Client: How does a small protein grip a patch of aromatic rings and methionines while also satisfying the polar groups around them? That is the problem at this site on a glycosidase from Enterobacteriaceae.

The target is: MQQSHSECNLPDVNERGPIAAGLYISGTLPEGYWLMKPERKMHYKGDGIYQLIYSEKAGAVTMQFATMNWNPQFTVTGLELPLNQAKTLKKGGMDKNTKVVIPADGKYVWTIQIGPDKKAIAAMVAPCK

The starting minibinder, 75 residues long, is: MLSEKDLKEIFYEAVDYIKKQNNENFEDMSEEEKDEIVKKGVAAMTGSLKKRLEFFDKYPQLMSLFLELVKKRLQ

Structure prediction before any mutation:
């Protein structure tokens, strides 16, 4: 059992990130199907980094990172995000969803990095203990 | 109760809102593309749940706006 280092994300910071409205993971997710649910709001970690630890169900998901009003919105270049791989991002849009395959029920950490120009740099999803 | 006319108006308003937001992702959307999306949206809302999910999987940006605009009309 993990005890001393159970966190797989950075600590929260008490400051607003470069995307003032906040970023959500939106997609074909349980309990909220494309809606911007509060539990899907990512937490700002400083240095342009947002993360969310979430208990995911196994299966295929299509998603984007976005603000509540979809301005801005971001998707993975190539529209696929394999686990444990950082991928560059591009502007999101209609019919531009990222596919993610969750191999097993469990906790996962989602990470997105926003640059100083407020454009997305990269994202990753990885298992979290 | 929302009519087909109501649904058409709601989808036009939602697509216009996205376009007006000066969103670089959608600024090049033609009127023909807008009309086609609206037609598909109305057809999806008057069809099966499967058709509705397929529509919003393709145009997820419209889901929150659609729901918000429906809510406003019922007030």

Consultant: Every structure and outcome here is computed, with no binding measurements behind it. In the starting model, binder Pro60 lies against target Trp34 and Trp70, while binder Phe26, Met29 and Tyr59 gather around target Met94. On the polar side, binder Asp57 hydrogen-bonds to target Tyr33 and Trp34, and binder Glu24 forms a salt bridge with target Lys91.

Client: Each mutant is made from the best binder so far, the parent sequence. What does Leu53 to Arg, in helix 3, do?

Consultant: Predicted affinity increases, and this becomes the parent sequence. Arginine rests on target Tyr33 as leucine does, though the backbone hydrogen bond to that residue is lost. Binder Met63 also gains contact with target Trp34. Arginine's long chain and flat, charged tip may suit an exposed aromatic ring.

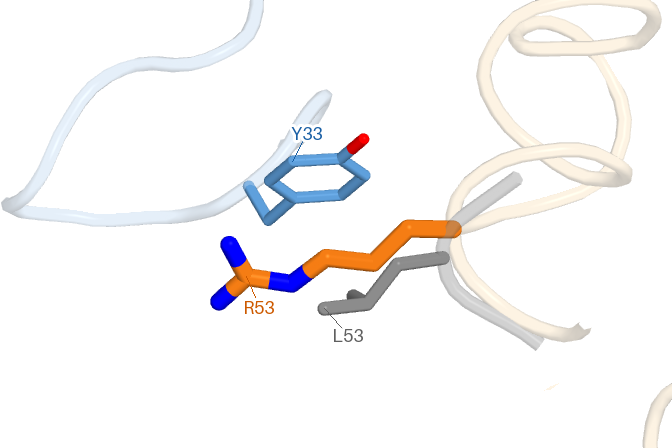
Leu53 to Arg beside target Tyr33, with the old side chain gray, the new one orange and the target blue. In every panel, a dashed line is a polar contact in that particular model; only those that persist from model to model count as bonds in the text.

Client: And Pro60 to Ala, at the start of helix 4?

Consultant: It is strongly disfavored by the calculation. Proline touches both target Trp34 and Trp70, whereas the alanine mutant has no reliable placement. Proline's rigid ring probably fills space against the tryptophans that a methyl group cannot.

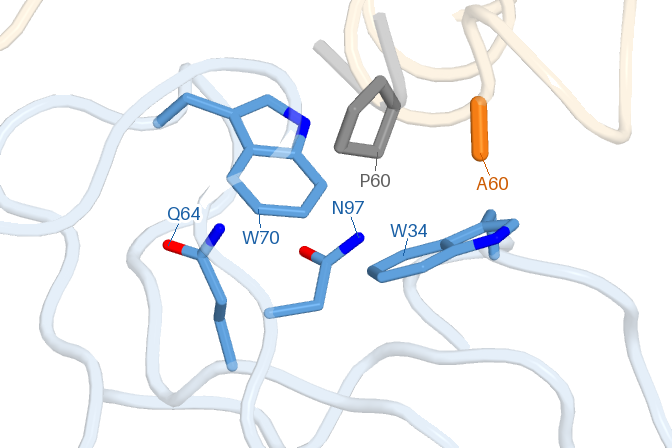
Pro60 to Ala, with target Trp34 and Trp70.

Client: What about Met63 to Ala, further along that helix?

Consultant: This mutant is a poorer predicted binder, so methionine stays. Both residues contact target Trp34, although the shorter alanine may bury less of its ring.

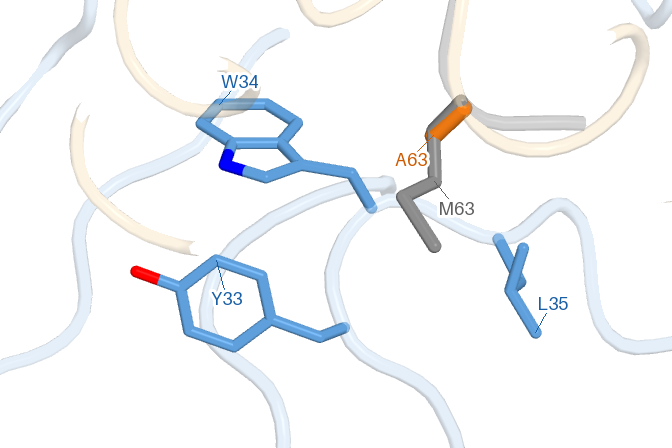
Met63 to Ala, near target Tyr33, Trp34 and Leu35.

Client: Suppose Asn23 to Gln and Tyr59 to Phe, both in loops, accompany Ser64 to Gln in helix 4?

Consultant: Predicted affinity decreases sharply. In the parent sequence, Asn23 hydrogen-bonds to target Gln73 and the Trp70 backbone, Tyr59 leans on target Met94, and Ser64 only grazes the target. The mutant's position is uncertain. A longer amide at 23 could misalign those bonds, but no mutation is isolated.

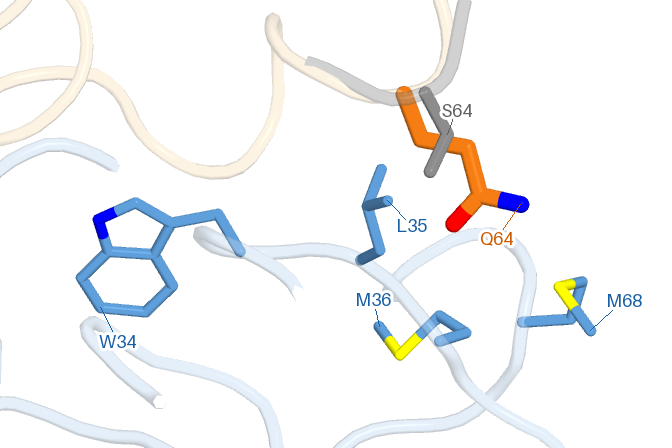
Ser64 to Gln, with target Trp34, Leu35, Met36 and Met68.

Client: How does Asn23 to Trp fare alone?

Consultant: It comes out behind in the prediction. Tryptophan gives up asparagine's hydrogen bonds and finds no stable contact of its own. Other losses include binder Glu24's salt bridge, despite new packing of binder Ile37 and Gln61 on target Met94. A small polar group seems to fit this loop better than a bulky ring.

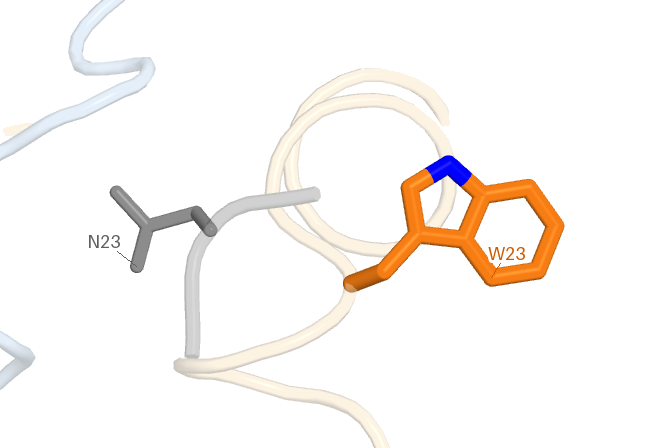
Asn23 to Trp, with the old binder superimposed on the new pose.

Client: What of Arg53 to Tyr and Phe56 to Met in helix 3, with Leu67 to Arg in helix 4?

Consultant: The calculation strongly disfavors them. Before the change, Arg53 sits on target Tyr33, Phe56 skims it, and Leu67 meets target Leu35. Afterward, no dependable arrangement emerges. Placing a charge beside that nonpolar leucine may be costly, though any of the mutations could contribute.

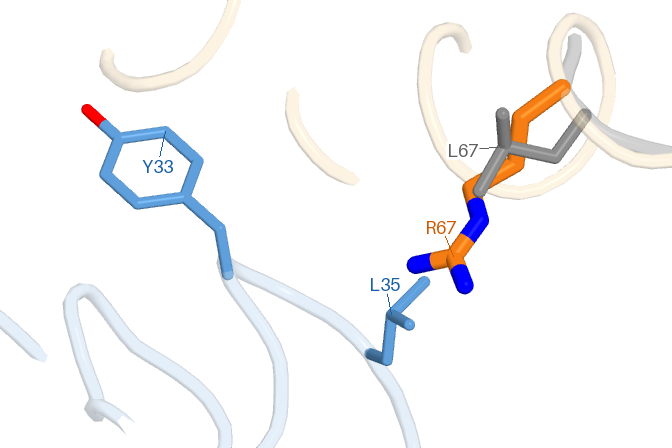
Leu67 to Arg near target Tyr33 and Leu35, overlaid on the parent's pose.

Client: Take Lys58 to Tyr, Pro60 to Leu and Gln61 to Trp, where helices 3 and 4 meet.

Consultant: That is a much poorer predicted binder. Lys58 originally pairs backbones with target Asp95, Pro60 meets the tryptophans, and Gln61 hydrogen-bonds to target Gln73 and the Gly93 backbone. The mutant cannot be placed with confidence, plausibly because larger side chains crowd this junction.

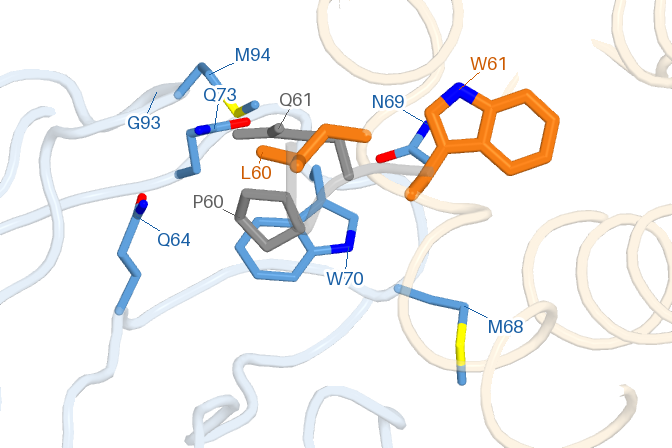
Gln61 to Trp and Pro60 to Leu, with target Trp70, Gln73 and Gly93.

Client: And Glu24 to Asp in the loop, plus Arg53 to Gln and Gln61 to Met?

Consultant: They come out far behind in the prediction, with the new contacts unresolved. Methionine cannot reproduce the hydrogen bonding of Gln61's amide, aspartate has less reach toward target Lys91, and glutamine removes the charge beside target Tyr33. Each is a possible cause.

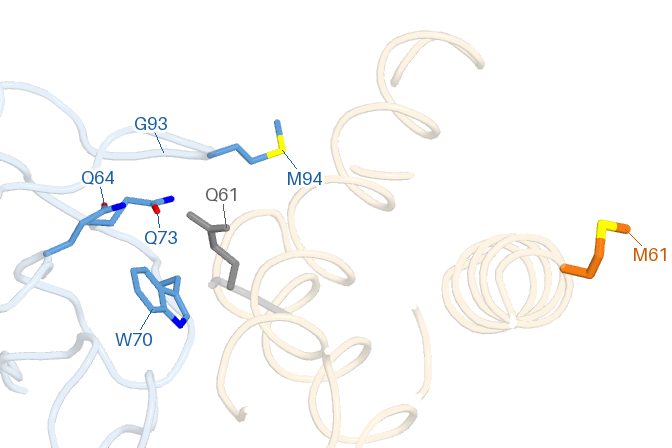
Gln61 to Met near target Trp70, Gln73 and Gly93, overlaid on the parent's pose.

Client: What happens with Asn23 to Ser, Phe26 to Met and Arg53 to Ala?

Consultant: Predicted affinity falls steeply, and the modelled complex is unreliable. Serine may be too short for Asn23's hydrogen bonds, while the other mutations remove a loop ring from target Met94 and most of a side chain from target Tyr33.

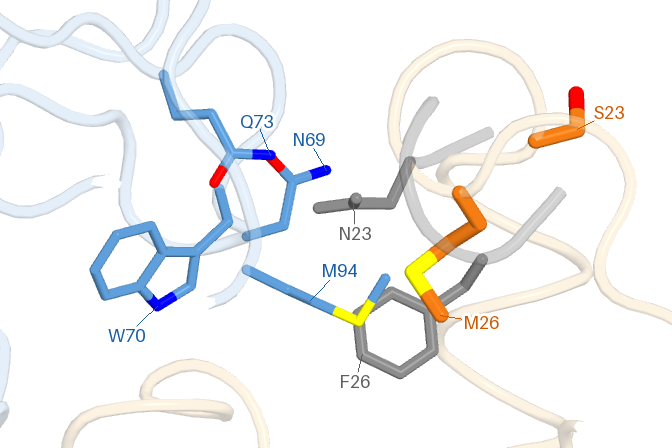
Asn23 to Ser and Phe26 to Met near target Trp70, Gln73 and Met94, overlaid on the parent's pose.

Client: How about Asn25 to His, Phe26 to Leu and Arg53 to Tyr?

Consultant: This set is heavily disfavored by the calculation. In the parent sequence, loop residue Asn25 nestles against target Gly93 and Met94, with Phe26 also on Met94. Reshaping both could spoil that fit, as could tyrosine beside target Tyr33, but without a trustworthy pose the cause stays open.

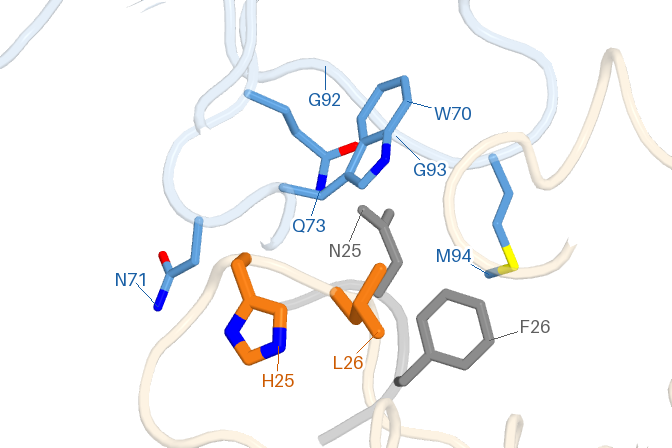
Asn25 to His and Phe26 to Leu near target Gly93 and Met94, overlaid on the parent's pose.

Client: Consider Phe56 to Tyr, Ser64 to Ala and Leu67 to Met.

Consultant: The result is a far poorer predicted binder, with no settled position. Phe56 and Ser64 only brush the region around target Trp34, and Leu67 contacts target Leu35. These modest contacts do not explain so large a loss.

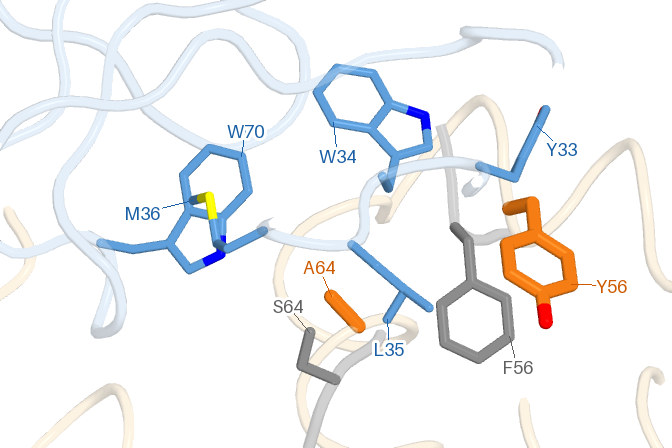
Ser64 to Ala and Phe56 to Tyr, with target Tyr33, Trp34, Leu35 and Met36.

Client: What about Asn25 to Asp, Tyr59 to Phe and Leu67 to Ala?

Consultant: This mutant comes out ahead in the prediction, and all three mutations enter the parent sequence. Asp25 stays against target Met94 and adds hydrogen bonds to its backbone and to target Gln73. Phe59 keeps the Met94 contact without a hydroxyl, while Ala67 scarcely reaches target Leu35. Binder Gln61 now touches target Gly93 instead of hydrogen-bonding to it. The carboxylate, a good hydrogen-bond acceptor, may help, but its effect cannot be separated from the others.

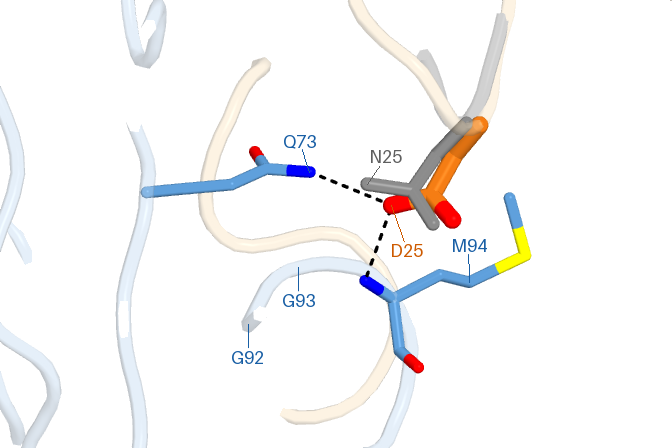
Asn25 to Asp, with target Gln73, Gly92, Gly93 and Met94.

Client: And Glu24 to Asp, Met63 to Ala and Ser64 to Gln?

Consultant: Predicted affinity decreases greatly. In this parent sequence, Glu24 lies against target Lys91, Met63 covers target Trp34 and Leu35, and Ser64 hydrogen-bonds to the target's Met36 backbone. The mutant has no convincing placement. Shortening both 24 and 63 may weaken two separate patches at once.

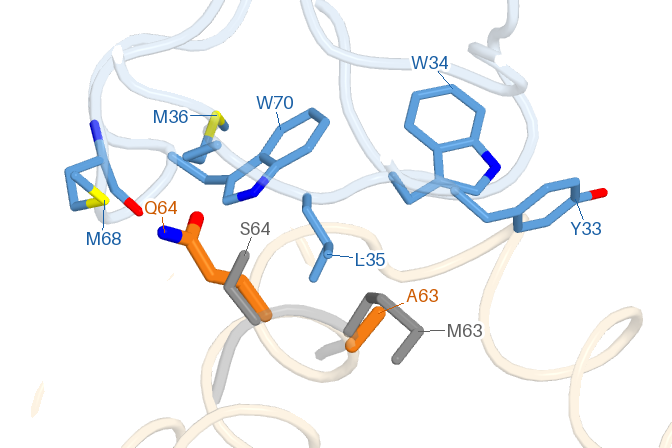
Ser64 to Gln and Met63 to Ala near target Trp34, Leu35 and Met36, overlaid on the parent's pose.

Client: What if Met63 to Ala and Ser64 to Gln come with Ile18 to Phe, in helix 1?

Consultant: That combination is favored by the calculation and becomes the parent sequence. Phe18 packs against target Asn69 and Trp70, which isoleucine hardly reaches. Gln64 keeps the bond to target Met36's backbone and adds packing there. Ala63 retains target Trp34 but releases Leu35, and binder Gln21 loses hydrogen bonds to target Asn69 and Asn71.

The previous mutant shares the changes at 63 and 64, so the difference lies in adding Phe18, keeping Glu24, or both. Ala63, disfavored alone earlier, may simply be tolerated here.

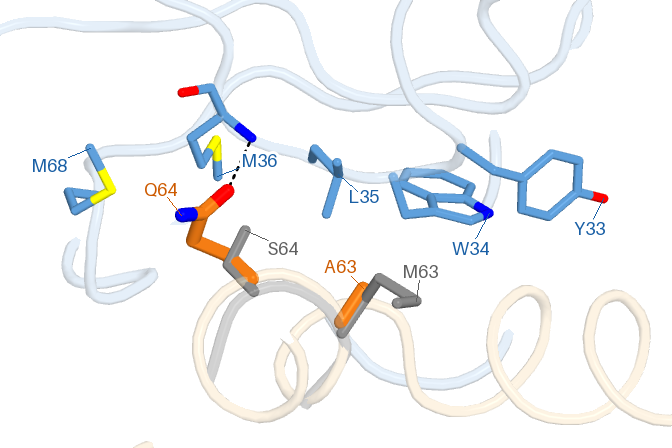
Ser64 to Gln and Met63 to Ala, with target Trp34, Leu35 and Met36.

Client: How do Phe26 to Leu, Arg53 to Glu and Phe56 to Tyr compare?

Consultant: They finish far behind in the prediction, leaving the pose in doubt. Leucine may cover target Met94 less well than Phe26, and glutamate reverses the charge beside target Tyr33. Phe56 makes only glancing contact with target Trp34, but its new hydroxyl cannot be excluded as a cause.

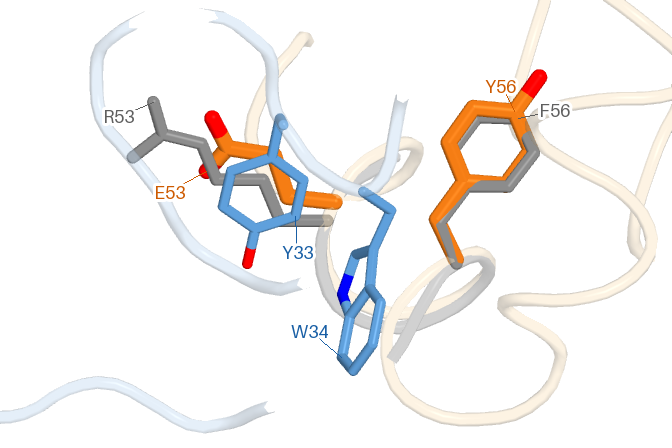
Phe56 to Tyr and Arg53 to Glu, with target Tyr33 and Trp34.

Client: And Gln21 to Glu in helix 1, with Asp25 to Gln and Gln61 to Asn?

Consultant: Predicted affinity drops substantially. Gln21 is by now marginal to the interface, but Asp25 and Gln61 both hydrogen-bond to target Gln73. Lengthening one and shortening the other could disrupt that geometry, though the mutant's structure is too uncertain to confirm it.

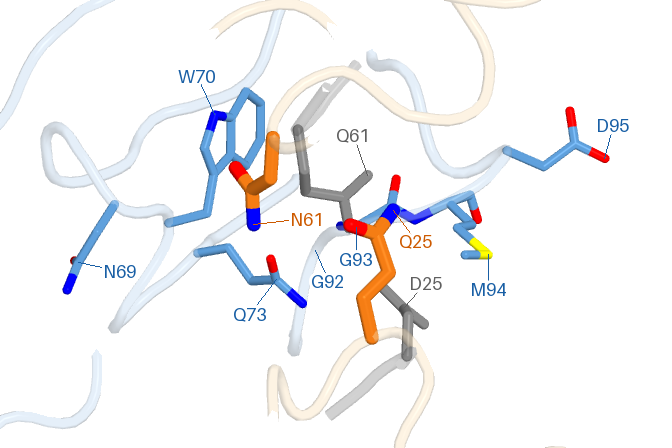
Gln61 to Asn and Asp25 to Gln near target Trp70, Gln73 and Met94, overlaid on the parent's pose.

Client: Which design is best overall?

Consultant: It carries Ile18 to Phe, Asn25 to Asp, Leu53 to Arg, Tyr59 to Phe, Met63 to Ala, Ser64 to Gln and Leu67 to Ala. It is a far better predicted binder than the start, with a confidently modelled interface.

Its sequence is: MLSEKDLKEIFYEAVDYFKKQNNEDFEDMSEEEKDEIVKKGVAAMTGSLKKRREFFDKFPQLAQLFAELVKKRLQ

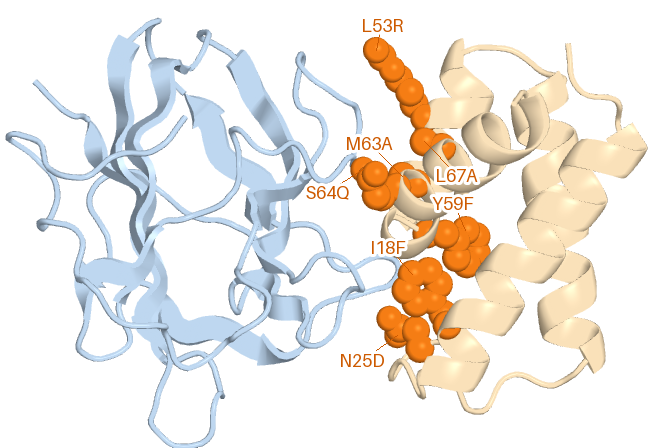
The final complex, with the target pale blue, the binder pale orange and side chains changed from the start as orange spheres.

Client: So what does this target want from a binder?

Consultant: The predictions favor close nonpolar packing alongside polar side chains of suitable length. Single mutations give the clearest support: proline at binder position 60 against target Trp34 and Trp70, a small hydrogen-bonding asparagine at 23, and arginine over leucine at 53 beside target Tyr33.

The best model also places binder Phe18 on target Trp70, surrounds target Met94 with Phe26, Met29 and Phe59, and bonds Asp25 and Gln61 to target Gln73. Binder Glu24 pairs with target Lys91, Asp57 with target Tyr33 and Trp34, and Gln64 with target Met36. These preferences rest on contacts and grouped mutations, so they are less certain.

The calculation argues against alanine at 60, a bulky ring at 23, and trimming Met63 alone. Every combination that replaces Glu24, Phe26, Arg53, Phe56 or Gln61 is also strongly disfavored, so those residues are safest kept.